# Nanobody substitutions against a Salmonella regulator

The target is a putative transcriptional regulator from Salmonella enterica, possibly a single domain of it. Every structure and binding change here is a computational prediction, not an observation.

Target sequence: MSEGFRNELEALAAPSREHRRLEAGVMKALLVQLCDGHYLSVAVMEILLGRKAQSIRQNYLKPMVDSKQLKLAFPNKPNSPKQGYTLS

Starting nanobody: DVQLVESGGGLVQPGGSLRLSCAASGDILRFLTLGWYRQAPGKQRELVATINYVLKTNYADSVKGRFTISRDNAKNTVYLQMNSLRPEDTAVYYCNAGRRISVGTYRDYWGQGTLVTVSS

Backbone model:
């Protein structure tokens, strides 16, 4: 990940780090912006969003994959430690 | 490519109301910003209202308190509710959407416009 790309993602995710709570629809829109055009791991999202990976996975990533808003880098290995998420 | 189609324009009396709609051909969650601009005859196109991906809004001073921008993500539609209309609101209204394509690269999309005429 290039320095400029990282900086842009950090700017997009800033509302999540700046506010203790965001409305779920706002968080979904934020995740769509983060995942548009590339794959991100939950570990990278944890740093960007300033929230626990387990919380991101349970509250947003799993439901968004189930509804086909997001897709997995490795759909045959759902629990892969190398797993990534992108827009469907 | 993304297409934006405005509707809801027309002729209205001063003090009246109109609701403009902008239907997008794609998922509007992919846009950083959505907005409305207007252009009156002989004038430059001006910003009316914007709404971003975290629902922050901005309004031109001339429309604050009278116009409200909103979005319905499920319908891929952006709205402009215009109340207390005045003759100076007469213009062609354009929907605009901005998307980040890649690092530092931004792309704008524009609709064809819808005419709003406020009769004096």
């Amino acid at each position: 990940m290039s320095e400029g790309f990282r900086n842009e993602l950090e700017a997009l995710a800033a509302p999540s780090r700046e506010h203790r709570r965001l409305e779920a629809g706002v968080m979904k829109a934020l995740l769509v912006q983060l995942c548009d055009g590339h794959y991100l791991s939950v570990a990278v999202m944890e740093i960007l969003l300033g929230r626990k990976a387990q919380s991101i996975r349970q509250n947003y990533l799993k439901p968004m994959v189930d509804s086909k808003q997001l897709k997995l880098a490795f759909p045959n290995k759902p629990n892969s430690p190398k797993q990534g998420y992108t827009l469907s | 490519d993304v297409q934006l189609v405005e509707s809801g324009g027309g002729l209205v009396q001063p003090g009246g109301s109109l609701r403009l709609s902008c239907a997008a051909s794609g998922d509007i969650l992919r846009f950083l910003t959505l907005g409305w601009y207007r252009q009156a005859p002989g004038k430059q196109r001006e910003l009316v209202a914007t709404i971003n991906y975290v629902l922050k809004t901005n309004y031109a001073d001339s429309v604050k308190g009278r116009f409200t921008i909103s979005r319905d993500n499920a319908k891929n539609t952006v709205y402009l509710q215009m109340n207390s209309l005045r003759p100076e609101d007469t213009a062609v209204y354009y929907c605009n959407a901005g998307r980040r394509i890649s690092v530092g690269t931004y792309r704008d999309y524009w609709g064809q416009g819808t005419l709003v005429t406020v009769s004096s």

Numbering runs sequentially along each chain, without an antibody scheme.

The nanobody sits against a mostly helical surface. In CDR1, L29 lies on target A29 and V32, the backbone hydrogen-bonds to target Q33, and R30 pairs with target D36. In CDR2, Y53 rests among target L12, L30 and Q33, while V54 and L55 cover target V26. In CDR3, R99 and R100 form salt bridges with target D36 and E8, respectively.

Each variant is compared with the parent sequence, the best design so far. Its substitutions carry forward only if it becomes the new parent.

## L29F, R30M, V103M

Are L29F, R30M and V103M likely to hurt the interaction?

Yes, the predicted damage is large. L29's hydrophobic packing, R30's salt bridge and V103's contact with target F5 are all at stake, but the variant cannot be placed reliably, so the cause stays open.

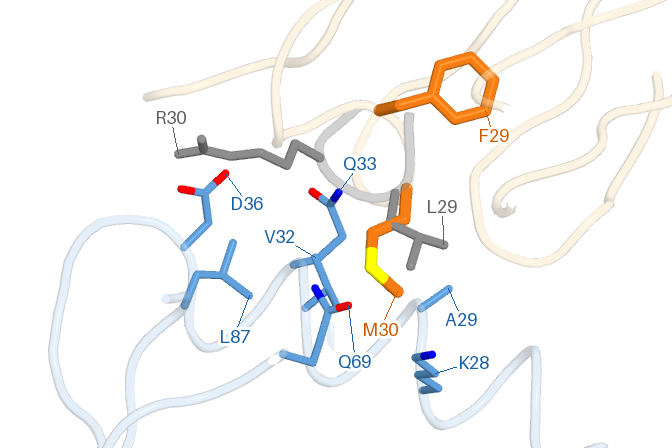
R30M and L29F overlaid on the earlier pose near target V32 and D36, with old side chains gray, new ones orange and target residues blue. Each close-up shows one of several predicted models, with close polar atoms joined by dashes; the text goes by what most predictions agree on, which may be fewer bonds.

## R100S, S102F

Is the R100S, S102F variant a predicted improvement?

No, it is a large step backward, with no dependable pose. Serine cannot replace arginine's charge pairing with target E8, though the bulk added at 102 may also matter.

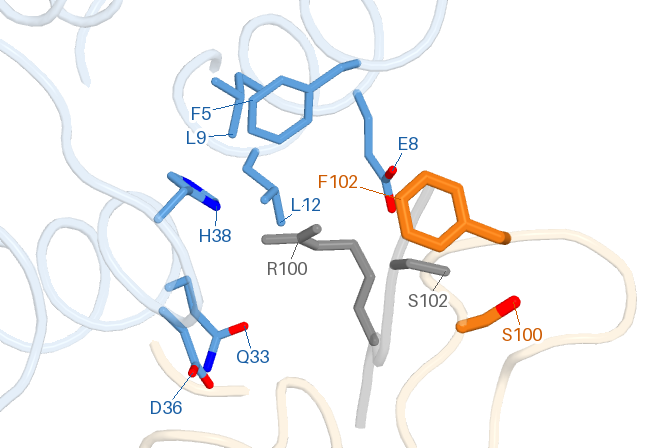
R100S and S102F overlaid on the earlier pose near target E8 and Q33.

## R100K

Up, down or flat: predicted binding after R100K?

Flat. Lysine keeps the packing and salt bridge with target E8 but drops the hydrogen bond to target Q33's backbone, suggesting that charge matters more. The parent keeps arginine.

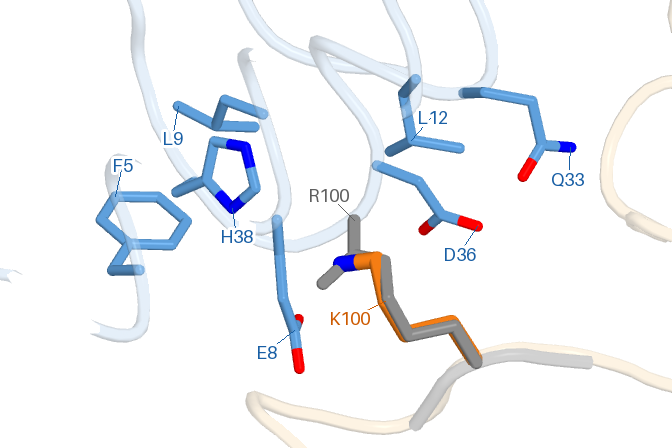
R100K beside target E8 and Q33.

## Y53F, V103A

Is the Y53F, V103A variant worth synthesizing for tighter binding?

No, it is predicted to bind far worse. F53 keeps the ring contacts but lacks the hydroxyl that bonds to target L12's backbone. A103 still meets target F5, with less hydrophobic surface to offer. Either change could be costly.

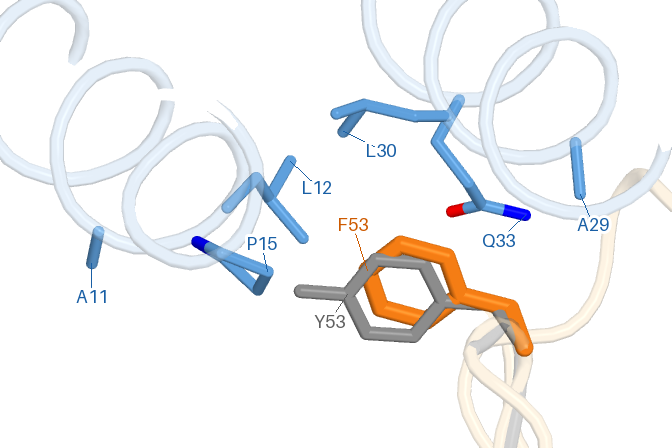
Y53F among target L12, L30 and Q33.

## S102G

Which is predicted to bind more strongly, S102G or the parent sequence?

The variant appears stronger and becomes the parent. Both serine and glycine only graze target E8, and R100 loses its packing there, so contacts do not explain the gain. Glycine may let CDR3 bend more comfortably.

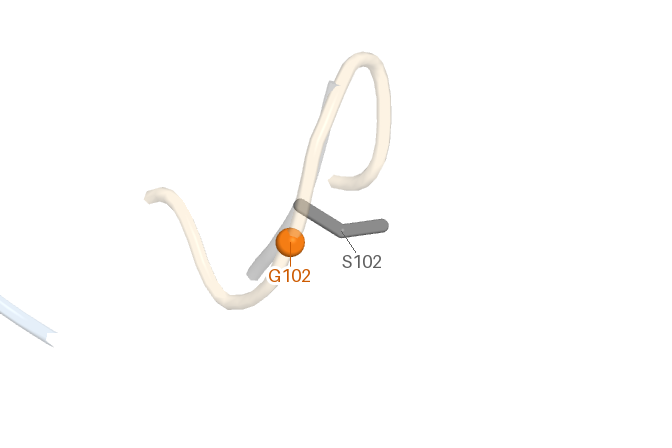
S102G, with no target residue close enough to draw.

## L29D, R99V

With L29D and R99V, would the nanobody lose grip?

Yes, its predicted grip loosens sharply, and its placement becomes uncertain. Aspartate probably suits the greasy patch at target A29 and V32 poorly, and valine cannot form R99's salt bridge with target D36.

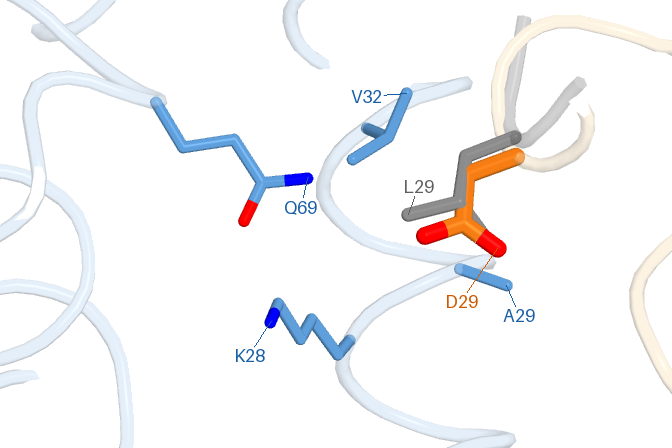
L29D near target A29 and V32.

## L29Q, L32F, V103L

Are L29Q, L32F and V103L likely to hurt the interaction?

Yes, severely, in the prediction. Q29 gains a hydrogen bond to target Q69 but leaves target A29 and V32. F32 shifts from target Q33 to L12, and L103 loses target F5. The new contacts apparently cannot repay the lost hydrophobic packing.

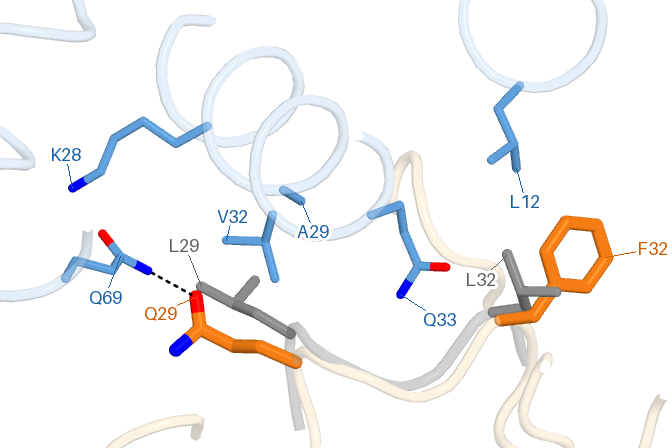
L29Q and L32F with target L12, V32, Q33 and Q69.

## L29F

Is L29F alone a predicted improvement?

No, it is a major setback, leaving no trustworthy pose. Phenylalanine is hydrophobic too, so the site at target A29 and V32 seems to select for leucine's size and shape. This substitution may be enough to explain the first variant's result.

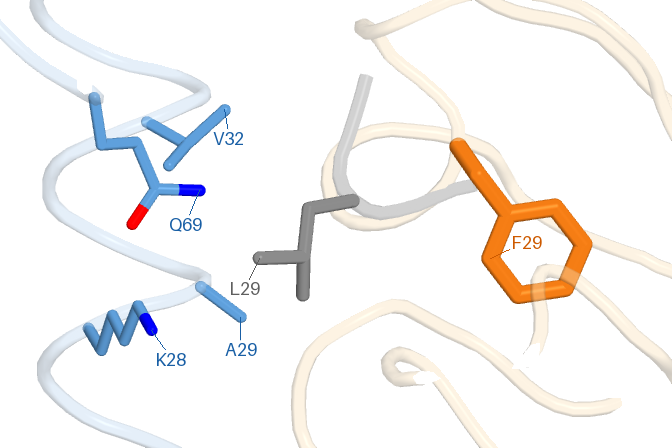
L29F overlaid on the earlier pose near target A29 and V32.

## R30I, K56T, G98I

Up, down or flat: predicted binding after R30I, K56T and G98I?

Up, and all three carry forward. I30 keeps the backbone bond to target Q33 while giving up target D36 and L87. L32 and R100 also lose contacts with target Q33. Positions 56 and 98 have no lasting target contact before or after, so the gain is unexplained, though R30's salt bridge looks dispensable.

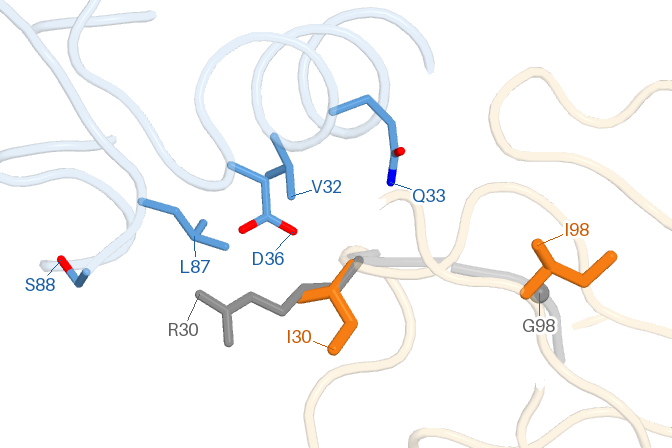
R30I and G98I with target Q33, D36 and L87.

## I30L, Y53M

Is the I30L, Y53M variant worth synthesizing for tighter binding?

No, predicted binding is much weaker and the pose is unresolved. Methionine lacks Y53's ring and hydroxyl, a plausible cause, although leucine could also disturb the backbone bond from position 30 to target Q33.

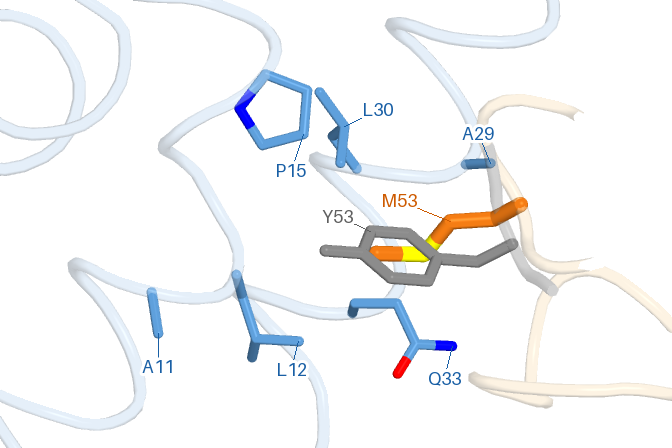
Y53M near target L12, L30 and Q33.

## L29Y, Y53L, R99Y

Which is predicted to bind more strongly, the L29Y, Y53L, R99Y variant or the parent sequence?

The parent, by a wide margin; the variant has no convincing pose. It puts a ring at 29, removes the hydroxyl at 53 and loses the charge facing target D36. Any of these could contribute.

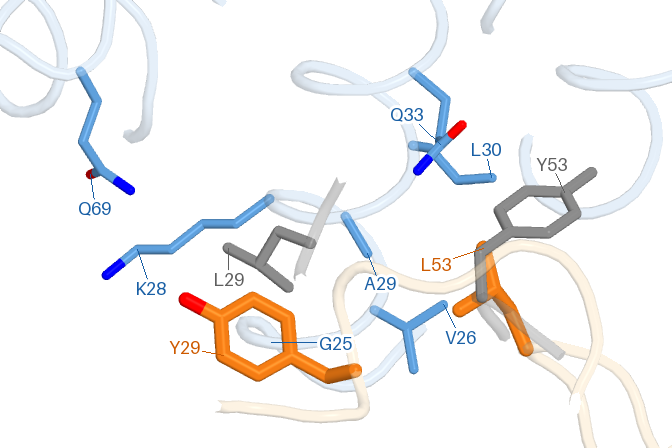
Y53L and L29Y near target A29, L30 and Q33.

## L32K, I101R

With L32K and I101R, would the nanobody lose grip?

No, its predicted grip tightens, and both join the parent. L32 only brushes target L12 and Q33, whereas K32 settles against target L12, presumably through its long hydrocarbon stem. R101, like I101, makes no steady contact, but R100 regains its bond to target Q33's backbone. The credit cannot be divided.

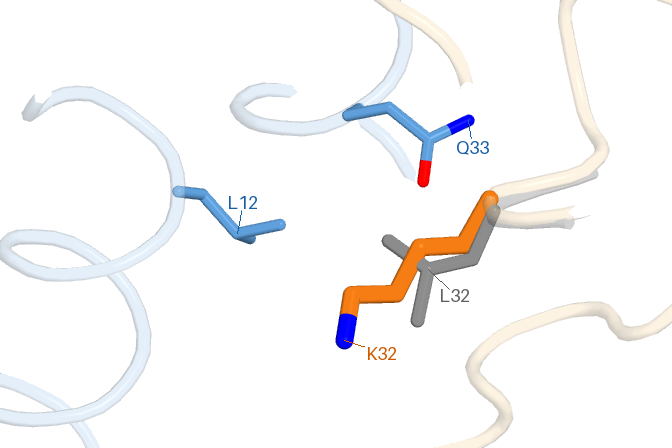
L32K beside target L12 and Q33.

## R100W

Is R100W likely to hurt the interaction?

Yes, the predicted loss is large. Tryptophan adds contacts with target F5, L9 and H38 and hydrogen-bonds to target E8, yet forfeits the salt bridge and the bond to target Q33. Since lysine was tolerated, positive charge seems more valuable here than broad packing.

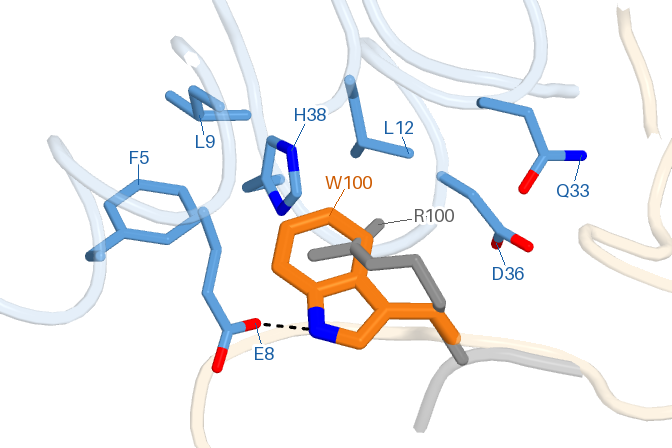
R100W among target F5, E8, L9, L12 and H38.

## F31L, Y53T, G102S

Is the F31L, Y53T, G102S variant a predicted improvement?

No, it falls far behind. L31 keeps its backbone bond to target Q33, and T53 hydrogen-bonds there too, but threonine no longer reaches target L12. K32 also loses target L12, I30 loses its backbone bond, and S102 undoes an earlier favorable substitution.

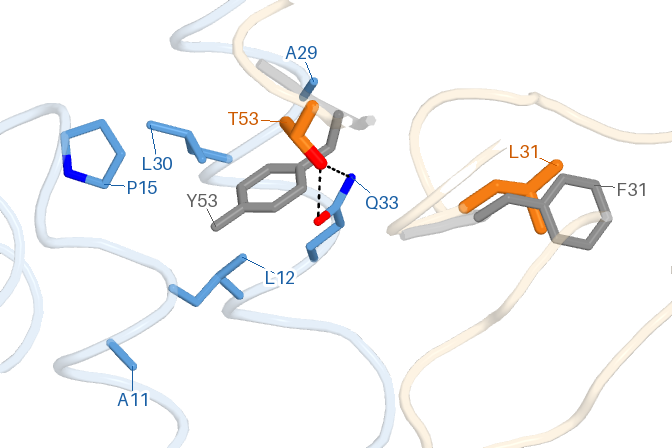
Y53T and F31L with target L12, L30 and Q33.

## I30R, T56I

Up, down or flat: predicted binding after I30R and T56I?

Down. R30 recovers contact with target L87 but not the salt bridge to target D36, so its charge may go unrewarded. Position 56 still has no steady contact, and the cause remains uncertain.

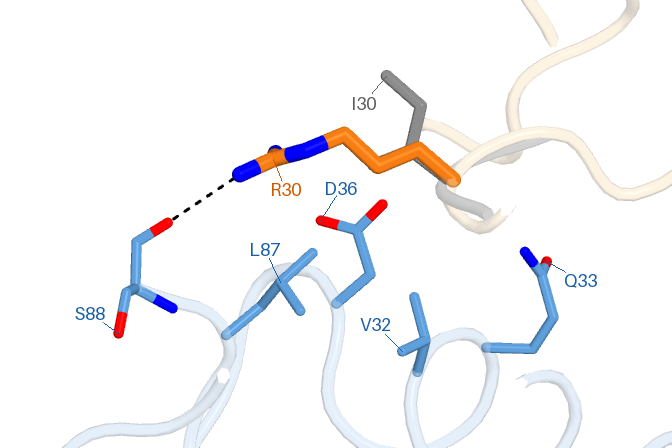
I30R near target Q33, D36 and L87.

## F31H, Y53E

Is the F31H, Y53E variant worth synthesizing for tighter binding?

No, it is expected to bind much more weakly. H31 loses the backbone bond to target Q33. E53 abandons target L12 and sets a charge against nonpolar target A29 and L30, probably a poor match.

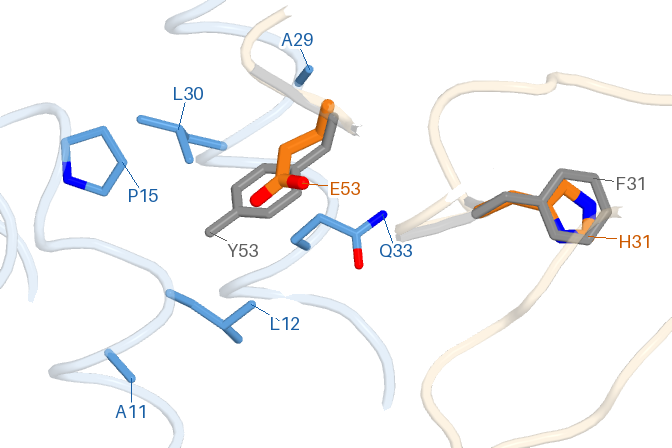
Y53E and F31H with target L12, A29, L30 and Q33.

## I30R, K32L, L55G

Which is predicted to bind more strongly, the I30R, K32L, L55G variant or the parent sequence?

The parent, by far. R30 reaches target L87, but L32 merely skims target L12, and glycine removes L55's contact with target V26. Thinner hydrophobic packing is a likely contributor.

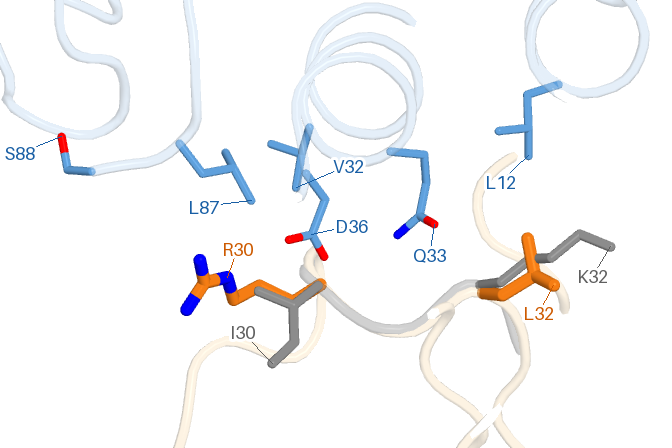
I30R and K32L with target L12, Q33 and L87.

## R100D, G104N

With R100D and G104N, would the nanobody lose grip?

Yes, its predicted grip loosens greatly. Aspartate ends the salt bridge and may repel target E8, while N104 loses glycine's backbone bond to that residue. V103 also leaves target G4 and F5.

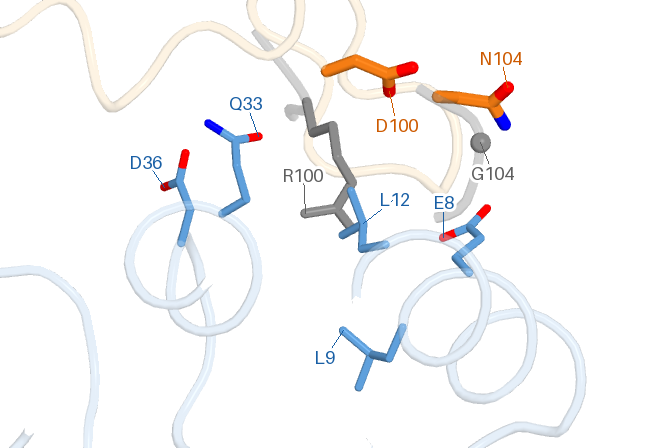
R100D and G104N near target E8 and Q33.

## F31Y, L55I

Are F31Y and L55I likely to hurt the interaction?

Yes, predicted binding declines. Y31 loses the backbone bond to target Q33, and I55 makes only glancing contact with target V26. Even conservative substitutions appear to disturb the fit.

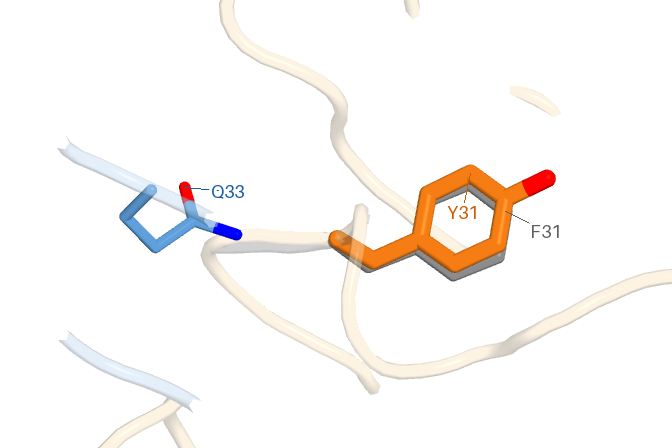
F31Y beside target Q33.

## What this target wants

The best design carries R30I, L32K, K56T, G98I, I101R and S102G. It is predicted to bind far better than the start, with a confidently modelled interface.

Final nanobody: DVQLVESGGGLVQPGGSLRLSCAASGDILIFKTLGWYRQAPGKQRELVATINYVLTTNYADSVKGRFTISRDNAKNTVYLQMNSLRPEDTAVYYCNAIRRRGVGTYRDYWGQGTLVTVSS

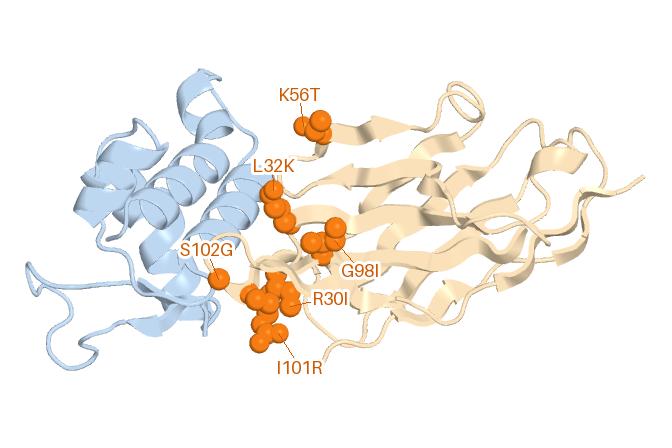
The final complex, target pale blue and binder pale orange, with side chains that differ from the start as orange spheres.

The predictions favor leucine at binder position 29 against target A29 and V32, and a long, positive side chain at 100 against target E8. They also favor Y53, with its ring against target L12 and L30 and its hydroxyl bonded to target L12's backbone, although Y53 is never changed alone.

The best design keeps backbone bonds from positions 29 to 31 to target Q33 and from G104 to target E8, along with R99's salt bridge to target D36. V54 and L55 cover target V26, and V103 meets target G4 and F5. Glycine is favored over serine at 102, while I30 and K32 have support only in combination with other substitutions.

The predictions argue against rings or polar groups at 29, losing the positive charge at 100, replacing Y53, and assuming that more contacts mean tighter binding.